# Designing a minibinder for ferredoxin-thioredoxin reductase

The target is the chloroplastic ferredoxin-thioredoxin reductase catalytic chain.

Target sequence: MKALQASTSYSFFSKSSSATLQRRTHRPQCVILSKVEPSDKSVEIMRKFSEQYARKSGTYFCVDKGVTSVVIKGLAEHKDSLGAPLCPCRYYDDKAAEATQGFWNCPCVPMRERKECHCMLFLTPENDFAGKDQTIGLDEIREVTANM

Starting binder sequence: MSKEELLKEFLRKAKELEKLVKRKKDKKSVRIVRIIKAFVENGSGGDFKEFNFNFLVRIFEKLPKKYYKDIDDEIKSRFKELRKIFRELEKFNQ

This is the structural model for those sequences.
Amino acid sequence: MKALQASTSYSFFSKSSSATLQRRTHRPQCVILSKVEPSDKSVEIMRKFSEQYARKSGTYFCVDKGVTSVVIKGLAEHKDSLGAPLCPCRYYDDKAAEATQGFWNCPCVPMRERKECHCMLFLTPENDFAGKDQTIGLDEIREVTANM
Amino acid sequence: MSKEELLKEFLRKAKELEKLVKRKKDKKSVRIVRIIKAFVENGSGGDFKEFNFNFLVRIFEKLPKKYYKDIDDEIKSRFKELRKIFRELEKFNQ
Repeated sequence: MKALQASTSYSFFSKSSSATLQRRTHRPQCVILSKVEPSDKSVEIMRKFSEQYARKSGTYFCVDKGVTSVVIKGLAEHKDSLGAPLCPCRYYDDKAAEATQGFWNCPCVPMRERKECHCMLFLTPENDFAGKDQTIGLDEIREVTANM
Repeated sequence: MSKEELLKEFLRKAKELEKLVKRKKDKKSVRIVRIIKAFVENGSGGDFKEFNFNFLVRIFEKLPKKYYKDIDDEIKSRFKELRKIFRELEKFNQ
């Protein structure tokens, strides 16, 4: 009998979106952008992940959700550029190698083991900077990060 | 100055600013200063060896700017001093 592992990796990725049928006949005409912003899809994925993990871990977003917004955008940038949500607050000599190794991929090992989030994205209730929210809207993230 | 000296100077100036903003009863600025201090204090050891100062500057520019029109010029000047130190710290990520 093989040991079953928790297969929560699919909950991280929304694979059921954009099903086989698209009701809209008009595709996005292609956003002709030359900027390095993260895709809206990756921001939404990291936003939903952050809300779900805050609930799962019993942690809260910062009292100032400007912190939350910038960090979620940073995770989305790394998801697009590296294929993994590598922590944006840490400096790395080789981001690709770190993303493959995974120690600092959100939720990082320190967060999973000790509830230590150095980005202040996930804060335990006794932390002075923990807010009362485990939710954050996409519009809030866009407004805070618009000129970044 | 060394990275360690700049971080020590940052925390010293942040502590002084916290006293000023508490004295002026500026609750928004107290919260911002405390958040900035916590990033530097909490991220200075253990498994977390190196900050991405470029990314942290993005956070710290957003927090004070949304309140600049409402804050005292002395407090605003002190926030600018803290940002200047962080911009020097960015050079260690270069």

All structures and outcomes here are computed predictions, untested by experiment.

## 1. Phe39Val/Phe48Trp/Glu50Val

How do these mutations alter the binder's interaction with the target?

Result: The predicted interaction is greatly diminished.

In the parent sequence, the best design so far, Phe39 rests against target Val67, Cys119 and Met120, while loop residue Phe48 nestles among target Cys89, Arg90, Trp104 and His118. Binder Glu50 pairs its backbone with target Tyr91. The variant cannot be placed reliably; valine may underfill the Phe39 site, or tryptophan crowd the Phe48 site.

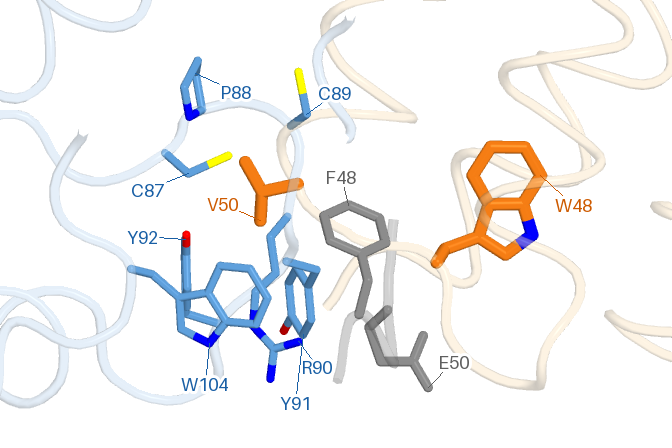
Glu50Val and Phe48Trp overlaid on the parent's pose, with old side chains gray, new ones orange and target residues, including Arg90, Tyr91 and Trp104, blue. Only one of the repeated predictions is pictured each time, with dashes for its possible hydrogen bonds; some don't hold up in repeat predictions, and the text doesn't count them.

## 2. Ile35Tyr/Phe39Trp/Asn93Met

Does this combination damage binding?

Result: It does; predicted binding suffers badly.

Ile35 and Phe39, on the parent's second helix, share a hydrophobic patch around target Met120, and Asn93 in its fourth helix touches target Tyr91. No dependable arrangement emerges for the variant, perhaps because the patch cannot accommodate bulkier rings.

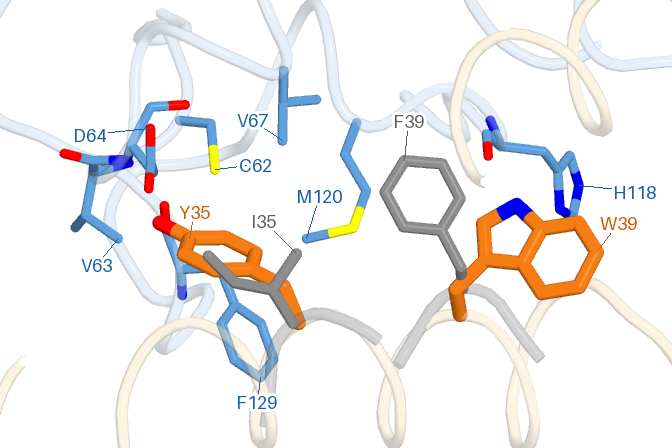
Ile35Tyr and Phe39Trp overlaid on the parent's pose, near target Val67, Met120 and Phe129.

## 3. Arg34Lys/Ile59Tyr/Lys62Leu

Is this variant worse at binding than the parent sequence?

Result: Yes, it is predicted to be far worse.

Binder Lys34 keeps arginine's charge but loses its salt bridge to target Asp128. In the third helix, Tyr59 leaves target Val70 and hydrogen-bonds to target Asp64, while Leu62 cannot supply lysine's hydrogen bond to the target Val144 backbone. Binder Ile35 and Phe55 also lose some packing, so the new bond seems poor compensation.

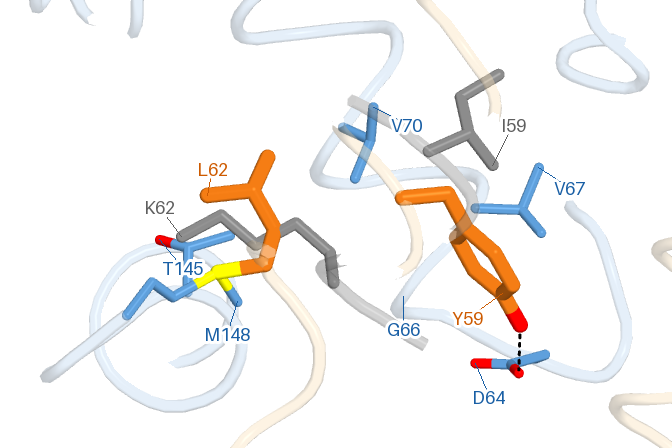
Lys62Leu and Ile59Tyr near target Asp64, Val70 and Met148, with the parent overlaid on the new pose.

## 4. Arg34Asp/Phe48Arg/Leu63Ala

What is the binding verdict on these mutations?

Result: Unfavorable, with much weaker predicted binding.

The variant has no reliable pose, but each change is a plausible cause. Asp34 puts a negative charge where arginine pairs with target Asp128. Arg48 replaces a packed ring with a positive charge near target Arg90. Ala63 shortens a side chain that covers target Asp64, Gly66 and Val67.

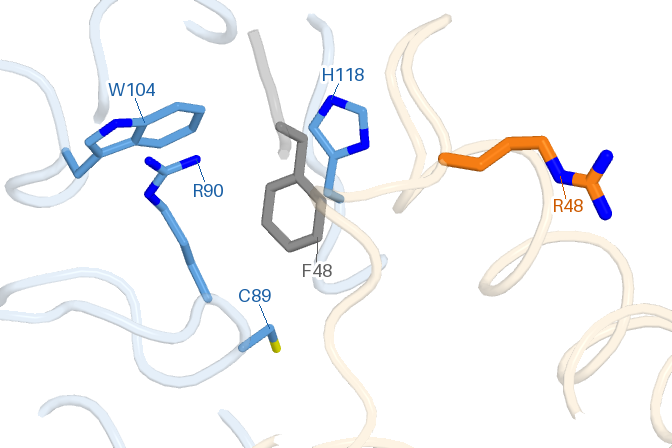
Phe48Arg overlaid on the parent's pose, among target Cys89, Arg90, Trp104 and His118.

## 5. Arg31Tyr/Phe39Trp/Gly43Asn

True or false: these mutations make a weaker binder?

Result: True, it is predicted to become much weaker.

In the parent, Arg31 lies against target Val63, and loop residue Gly43 grazes target His118. As in variant 2, which also carries Phe39Trp, the binder's placement becomes uncertain. Tryptophan is therefore a suspect, though losing a flexible glycine could also strain the loop.

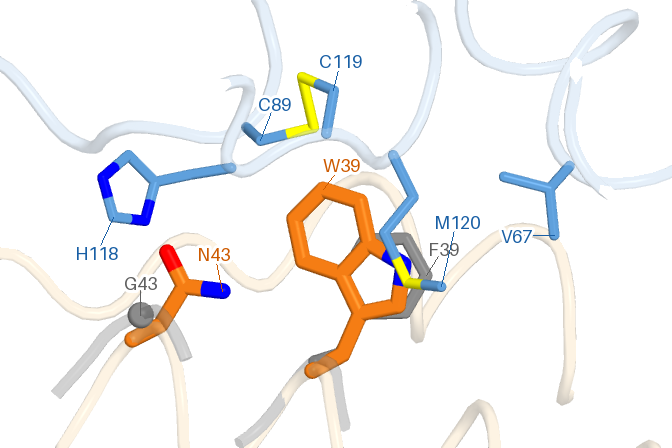
Phe39Trp and Gly43Asn overlaid on the parent's pose, beside target Val67, His118 and Met120.

## 6. Glu50Lys/Ile59Val/Leu63Glu

Does this set raise binding?

Result: It doesn't; it sharply lowers predicted binding.

The parent's Ile59 and Leu63 cover Val70 and Val67 on a target helix. Valine offers less nonpolar surface, and glutamate would bring negative charge toward target Asp64. Without a trustworthy pose these remain inferences, and the part played by binder Lys50 is unknown.

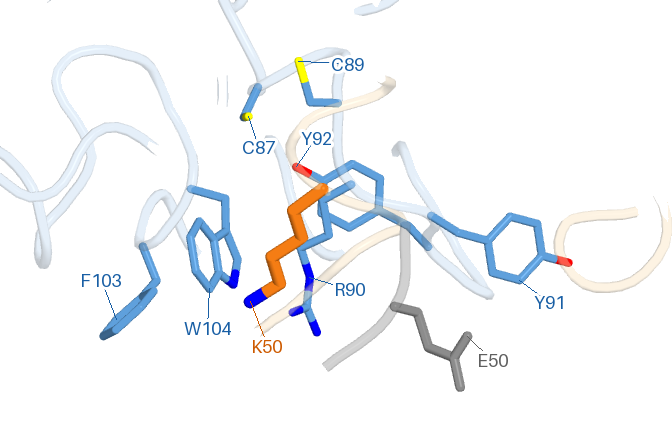
Glu50Lys overlaid on the parent's pose, near target Arg90, Tyr91 and Trp104.

## 7. Arg31Leu/Asp47Tyr/Lys66Ile

How does the interaction respond to these substitutions?

Result: The modelled interaction is severely diminished.

Binder Leu31 preserves the contact with target Val63. Tyr47, however, finds no stable partner, whereas aspartate engages target Arg90, Trp104 and Arg114, the last through a salt bridge. Binder Ile66 gives up lysine's salt bridge to target Asp64. Losing these complementary charges may account for the decline.

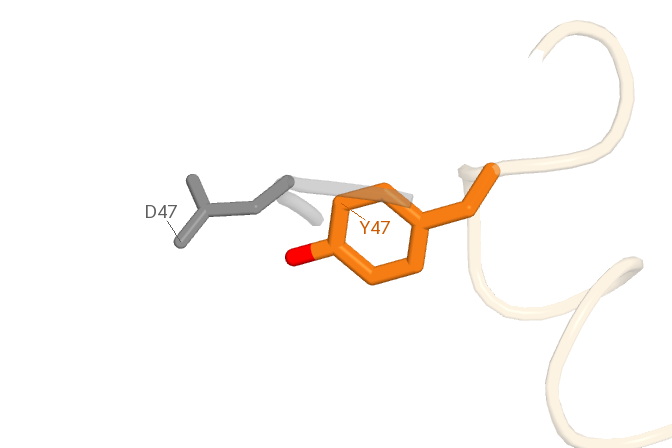
Asp47Tyr, with the parent overlaid on the new pose and no target residue close enough to draw.

## 8. Lys15Glu/Ala38Arg/Lys62Ala

Do these mutations damage binding?

Result: They don't; predicted binding improves, and this variant becomes the parent sequence.

Binder Arg38 meets target Met120 and Phe129 as alanine does, though its longer chain may cover them better. Ala62 still touches target Met148 but loses target Val70 and the bond to Val144. Binder position 15 has no lasting target contact before or after.

Elsewhere, binder Lys65 and Gln94 gain hydrogen bonds to target Ala146 and Tyr91, respectively, while Asn52 loses one to target Pro88. The small alanine might let the target's tail settle differently, but no single mutation can be credited.

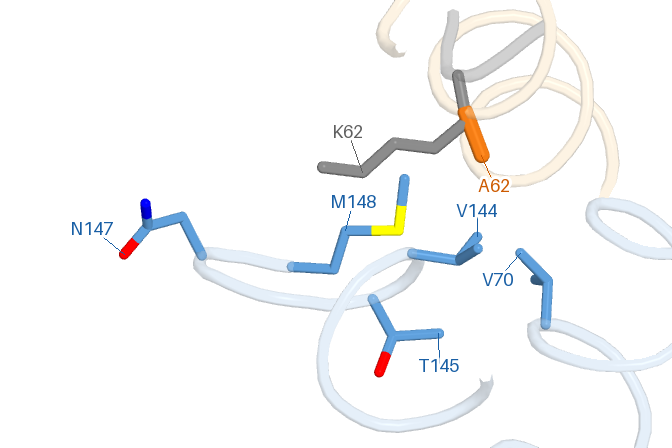
Lys62Ala beside target Val70, Val144 and Met148.

## 9. Glu50Asn/Arg58Leu/Leu63Val

Does this variant bind worse than the parent sequence?

Result: Yes, far worse in the prediction.

Binder Asn50 retains the backbone pairing with target Tyr91. In the third helix, Leu58 touches target Met148 but forfeits arginine's salt bridge to target Glu77, and Val63 no longer reaches target Gly66 or Val67. The losses along this helix seem the likelier cause.

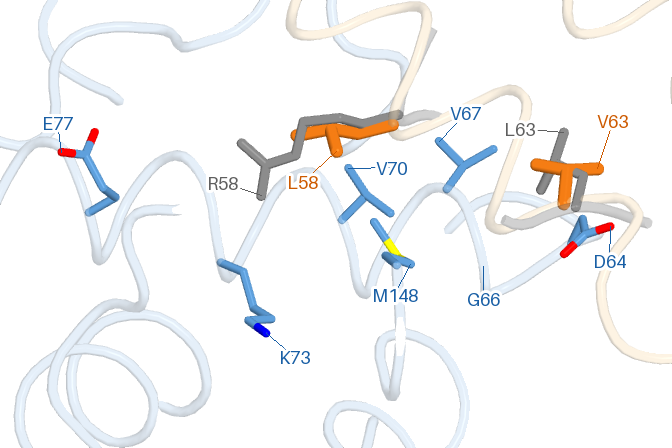
Arg58Leu and Leu63Val with target Asp64, Val67, Glu77 and Met148.

## 10. Arg38Thr/Asp47Val/Arg58Trp

What is the verdict on this combination?

Result: Unfavorable, with far weaker binding expected.

Binder Thr38 keeps target Phe129 but loses Met120, and Val47 lets go of target Phe103 and Trp104. Trp58 trades the salt bridge with target Glu77 for packing against Val70 and Met148. Although binder Arg34 regains its bridge to target Asp128, the gains apparently fall short.

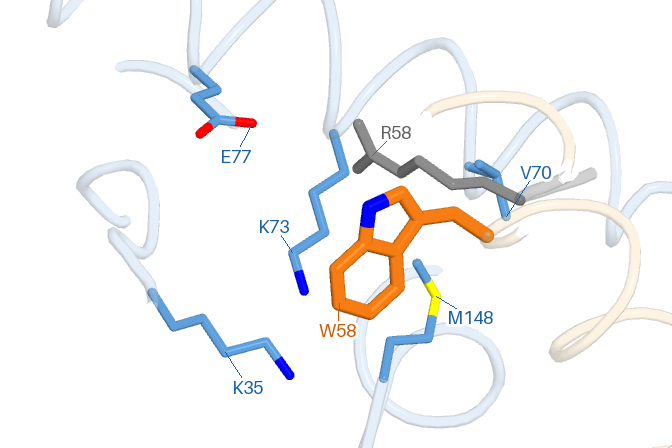
Arg58Trp near target Val70, Lys73, Glu77 and Met148.

## 11. Arg38Val/Glu50Phe/Phe51Tyr

True or false: this set weakens the binder?

Result: True, predicted binding becomes weaker.

Binder Val38 still contacts target Met120 and Phe129, and Phe50 keeps the backbone bond to target Tyr91. Tyr51, though, loses phenylalanine's packing against target Cys89, and neighbouring binder Asn52 loses its backbone pairing with that cysteine. The loop may sit less snugly in this combination.

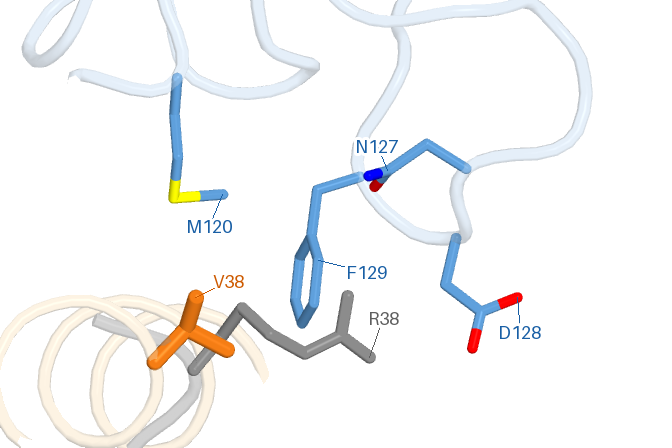
Arg38Val beside target Met120, Asp128 and Phe129.

## 12. Glu50Lys/Leu63Glu/Gln94Pro

Do these changes raise binding?

Result: They don't; computed binding falls steeply.

Binder Glu63 hydrogen-bonds to the target Gly66 backbone, but loses target Val67 and sits near the like-charged Asp64, supporting the repulsion suspected in variant 6. Binder Lys50 maintains its backbone bond to target Tyr91, whereas Pro94 loses the one glutamine makes.

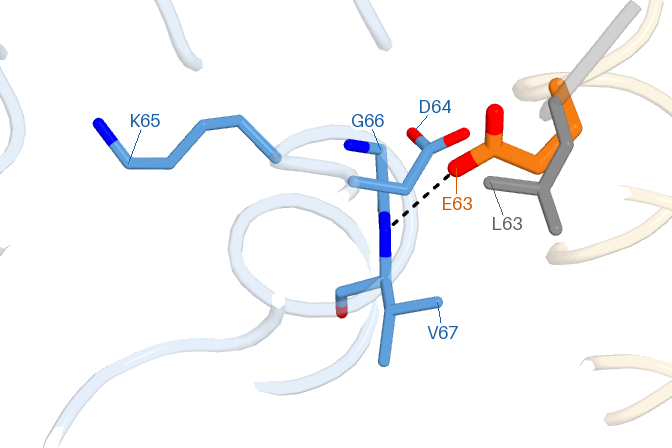
Leu63Glu next to target Asp64, Gly66 and Val67.

## 13. Asp47Asn/Phe51Tyr/Asn93Gln

How do these mutations alter the interaction?

Result: They leave the predicted interaction essentially unaltered and are not carried forward.

Binder Asn47 exchanges packing against target Phe103 and Trp104 for a backbone hydrogen bond to target Arg90. Here Tyr51 keeps target Cys89 and bonds to the target His118 backbone, so tyrosine itself need not unseat the loop. Binder Gln93 gains a bond to target Tyr91 as Gln94 loses one, and Phe39 slips off target Val67. Gains and losses appear to cancel.

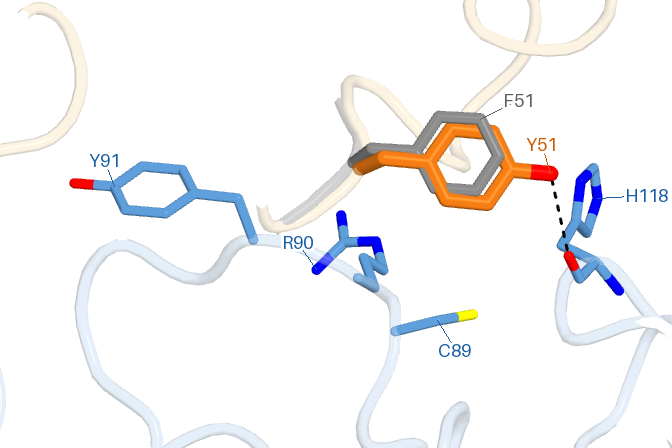
Phe51Tyr with target Cys89, Tyr91 and His118.

## 14. Pro64Val/Lys65Arg/Asn93Gln

Does this set damage binding?

Result: It doesn't; modelled binding improves, making this variant the parent sequence.

Where lysine bonds only to the target Ala146 backbone, binder Arg65 also bonds to that of target Val144 and lies against Met148. Arginine's broad hydrogen-bonding tip suits such backbone carbonyls.

Binder Val64 makes no lasting target contact, but removing proline may regularize the third helix; nearby, binder Tyr67 gains a hydrogen bond to target Asp64. Gln93 again takes over from binder Gln94 at target Tyr91, while Ile35 loses target Met120. The individual contributions cannot be separated.

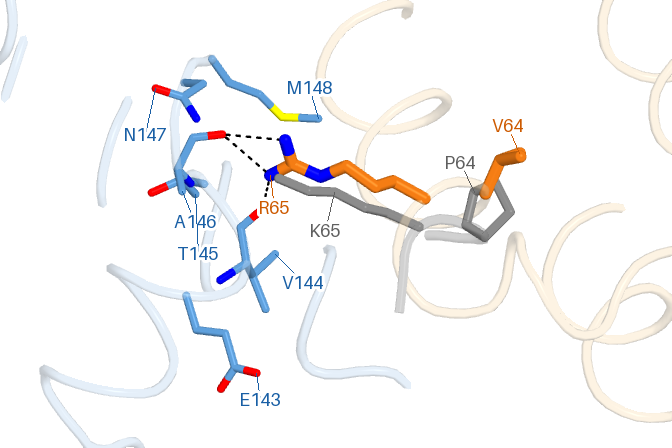
Lys65Arg and Pro64Val near target Val144, Ala146 and Met148.

## 15. Phe39Trp/Phe55Tyr/Arg65Trp

Is this variant a worse binder than the parent sequence?

Result: Yes, it is predicted to be worse.

The binder shifts on the target. Trp39 loses target Cys119, and Trp65 swaps the bonds to the target's tail for packing against target Phe12 and Asn147. In the third helix, Tyr55 adds hydrogen bonds to the backbone of target Val70 and Val71, apparently too little to compensate.

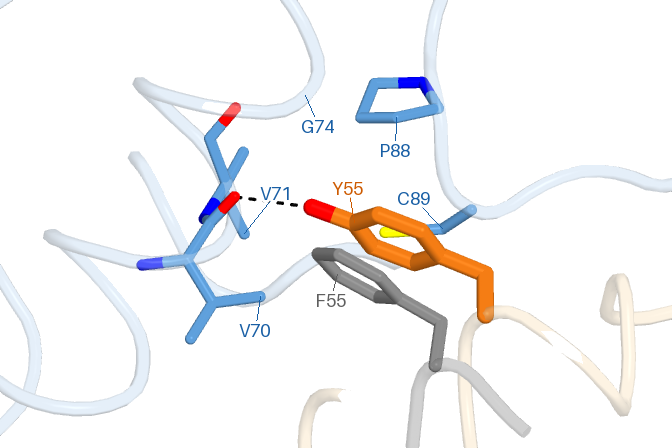
Phe55Tyr among target Val70, Val71, Gly74, Pro88 and Cys89.

## 16. Phe51Leu/Phe55Tyr/Arg65Glu

What is the binding verdict on these changes?

Result: Unfavorable, with weaker predicted binding.

Binder Leu51 only brushes target Cys89 and Tyr91, whereas phenylalanine sits against target Cys89 and His118. Tyr55 bonds to the target Val70 backbone but loses Gly74. Binder Glu65 disengages, plausibly because a carboxylate cannot donate hydrogen bonds to the carbonyls of the target's tail.

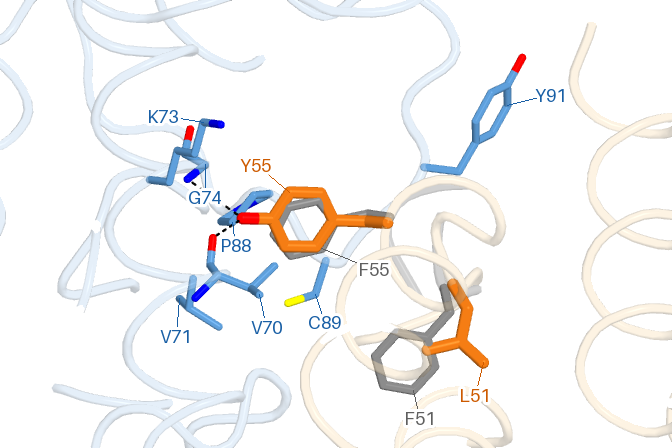
Phe55Tyr and Phe51Leu with target Val70, Gly74, Cys89 and Tyr91.

## What the predictions favor

The best design is variant 14, predicted to bind far better than the start. It carries Lys15Glu/Ala38Arg/Lys62Ala and Pro64Val/Lys65Arg/Asn93Gln.

Final binder sequence: MSKEELLKEFLRKAEELEKLVKRKKDKKSVRIVRIIKRFVENGSGGDFKEFNFNFLVRIFEALVRKYYKDIDDEIKSRFKELRKIFRELEKFQQ

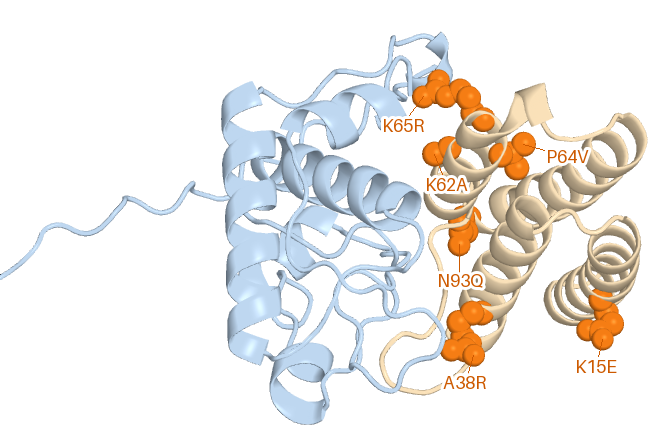
The final complex, with the target pale blue, the binder pale orange and side chains that differ from the start as orange spheres.

Because mutations come in groups, preferences at single positions are inferred. The predictions favor a nonpolar core: binder Phe39 against target Val67 and Met120, Phe48 and Phe51 around target Cys89 and His118, and Phe55, Ile59 and Leu63 along the target helix bearing Val67 and Val70. Binder Ile35 and Arg38 extend this surface to target Phe129.

Around that core, they favor positive side chains at binder positions 58 and 66, facing target Glu77 and Asp64, and a hydrogen-bond donor such as Arg65 for the target's tail, where a small residue at binder position 62 is tolerated. Binder positions 50 and 52 pair with target Tyr91 and Cys89 through the backbone, and the bond at 50 survives varied side chains.

The predictions disfavor combinations that resize binder Phe39, replace Phe48, shorten Leu63 or make it acidic, or trade the polar contacts at 58, 65 and 66 for hydrophobic side chains.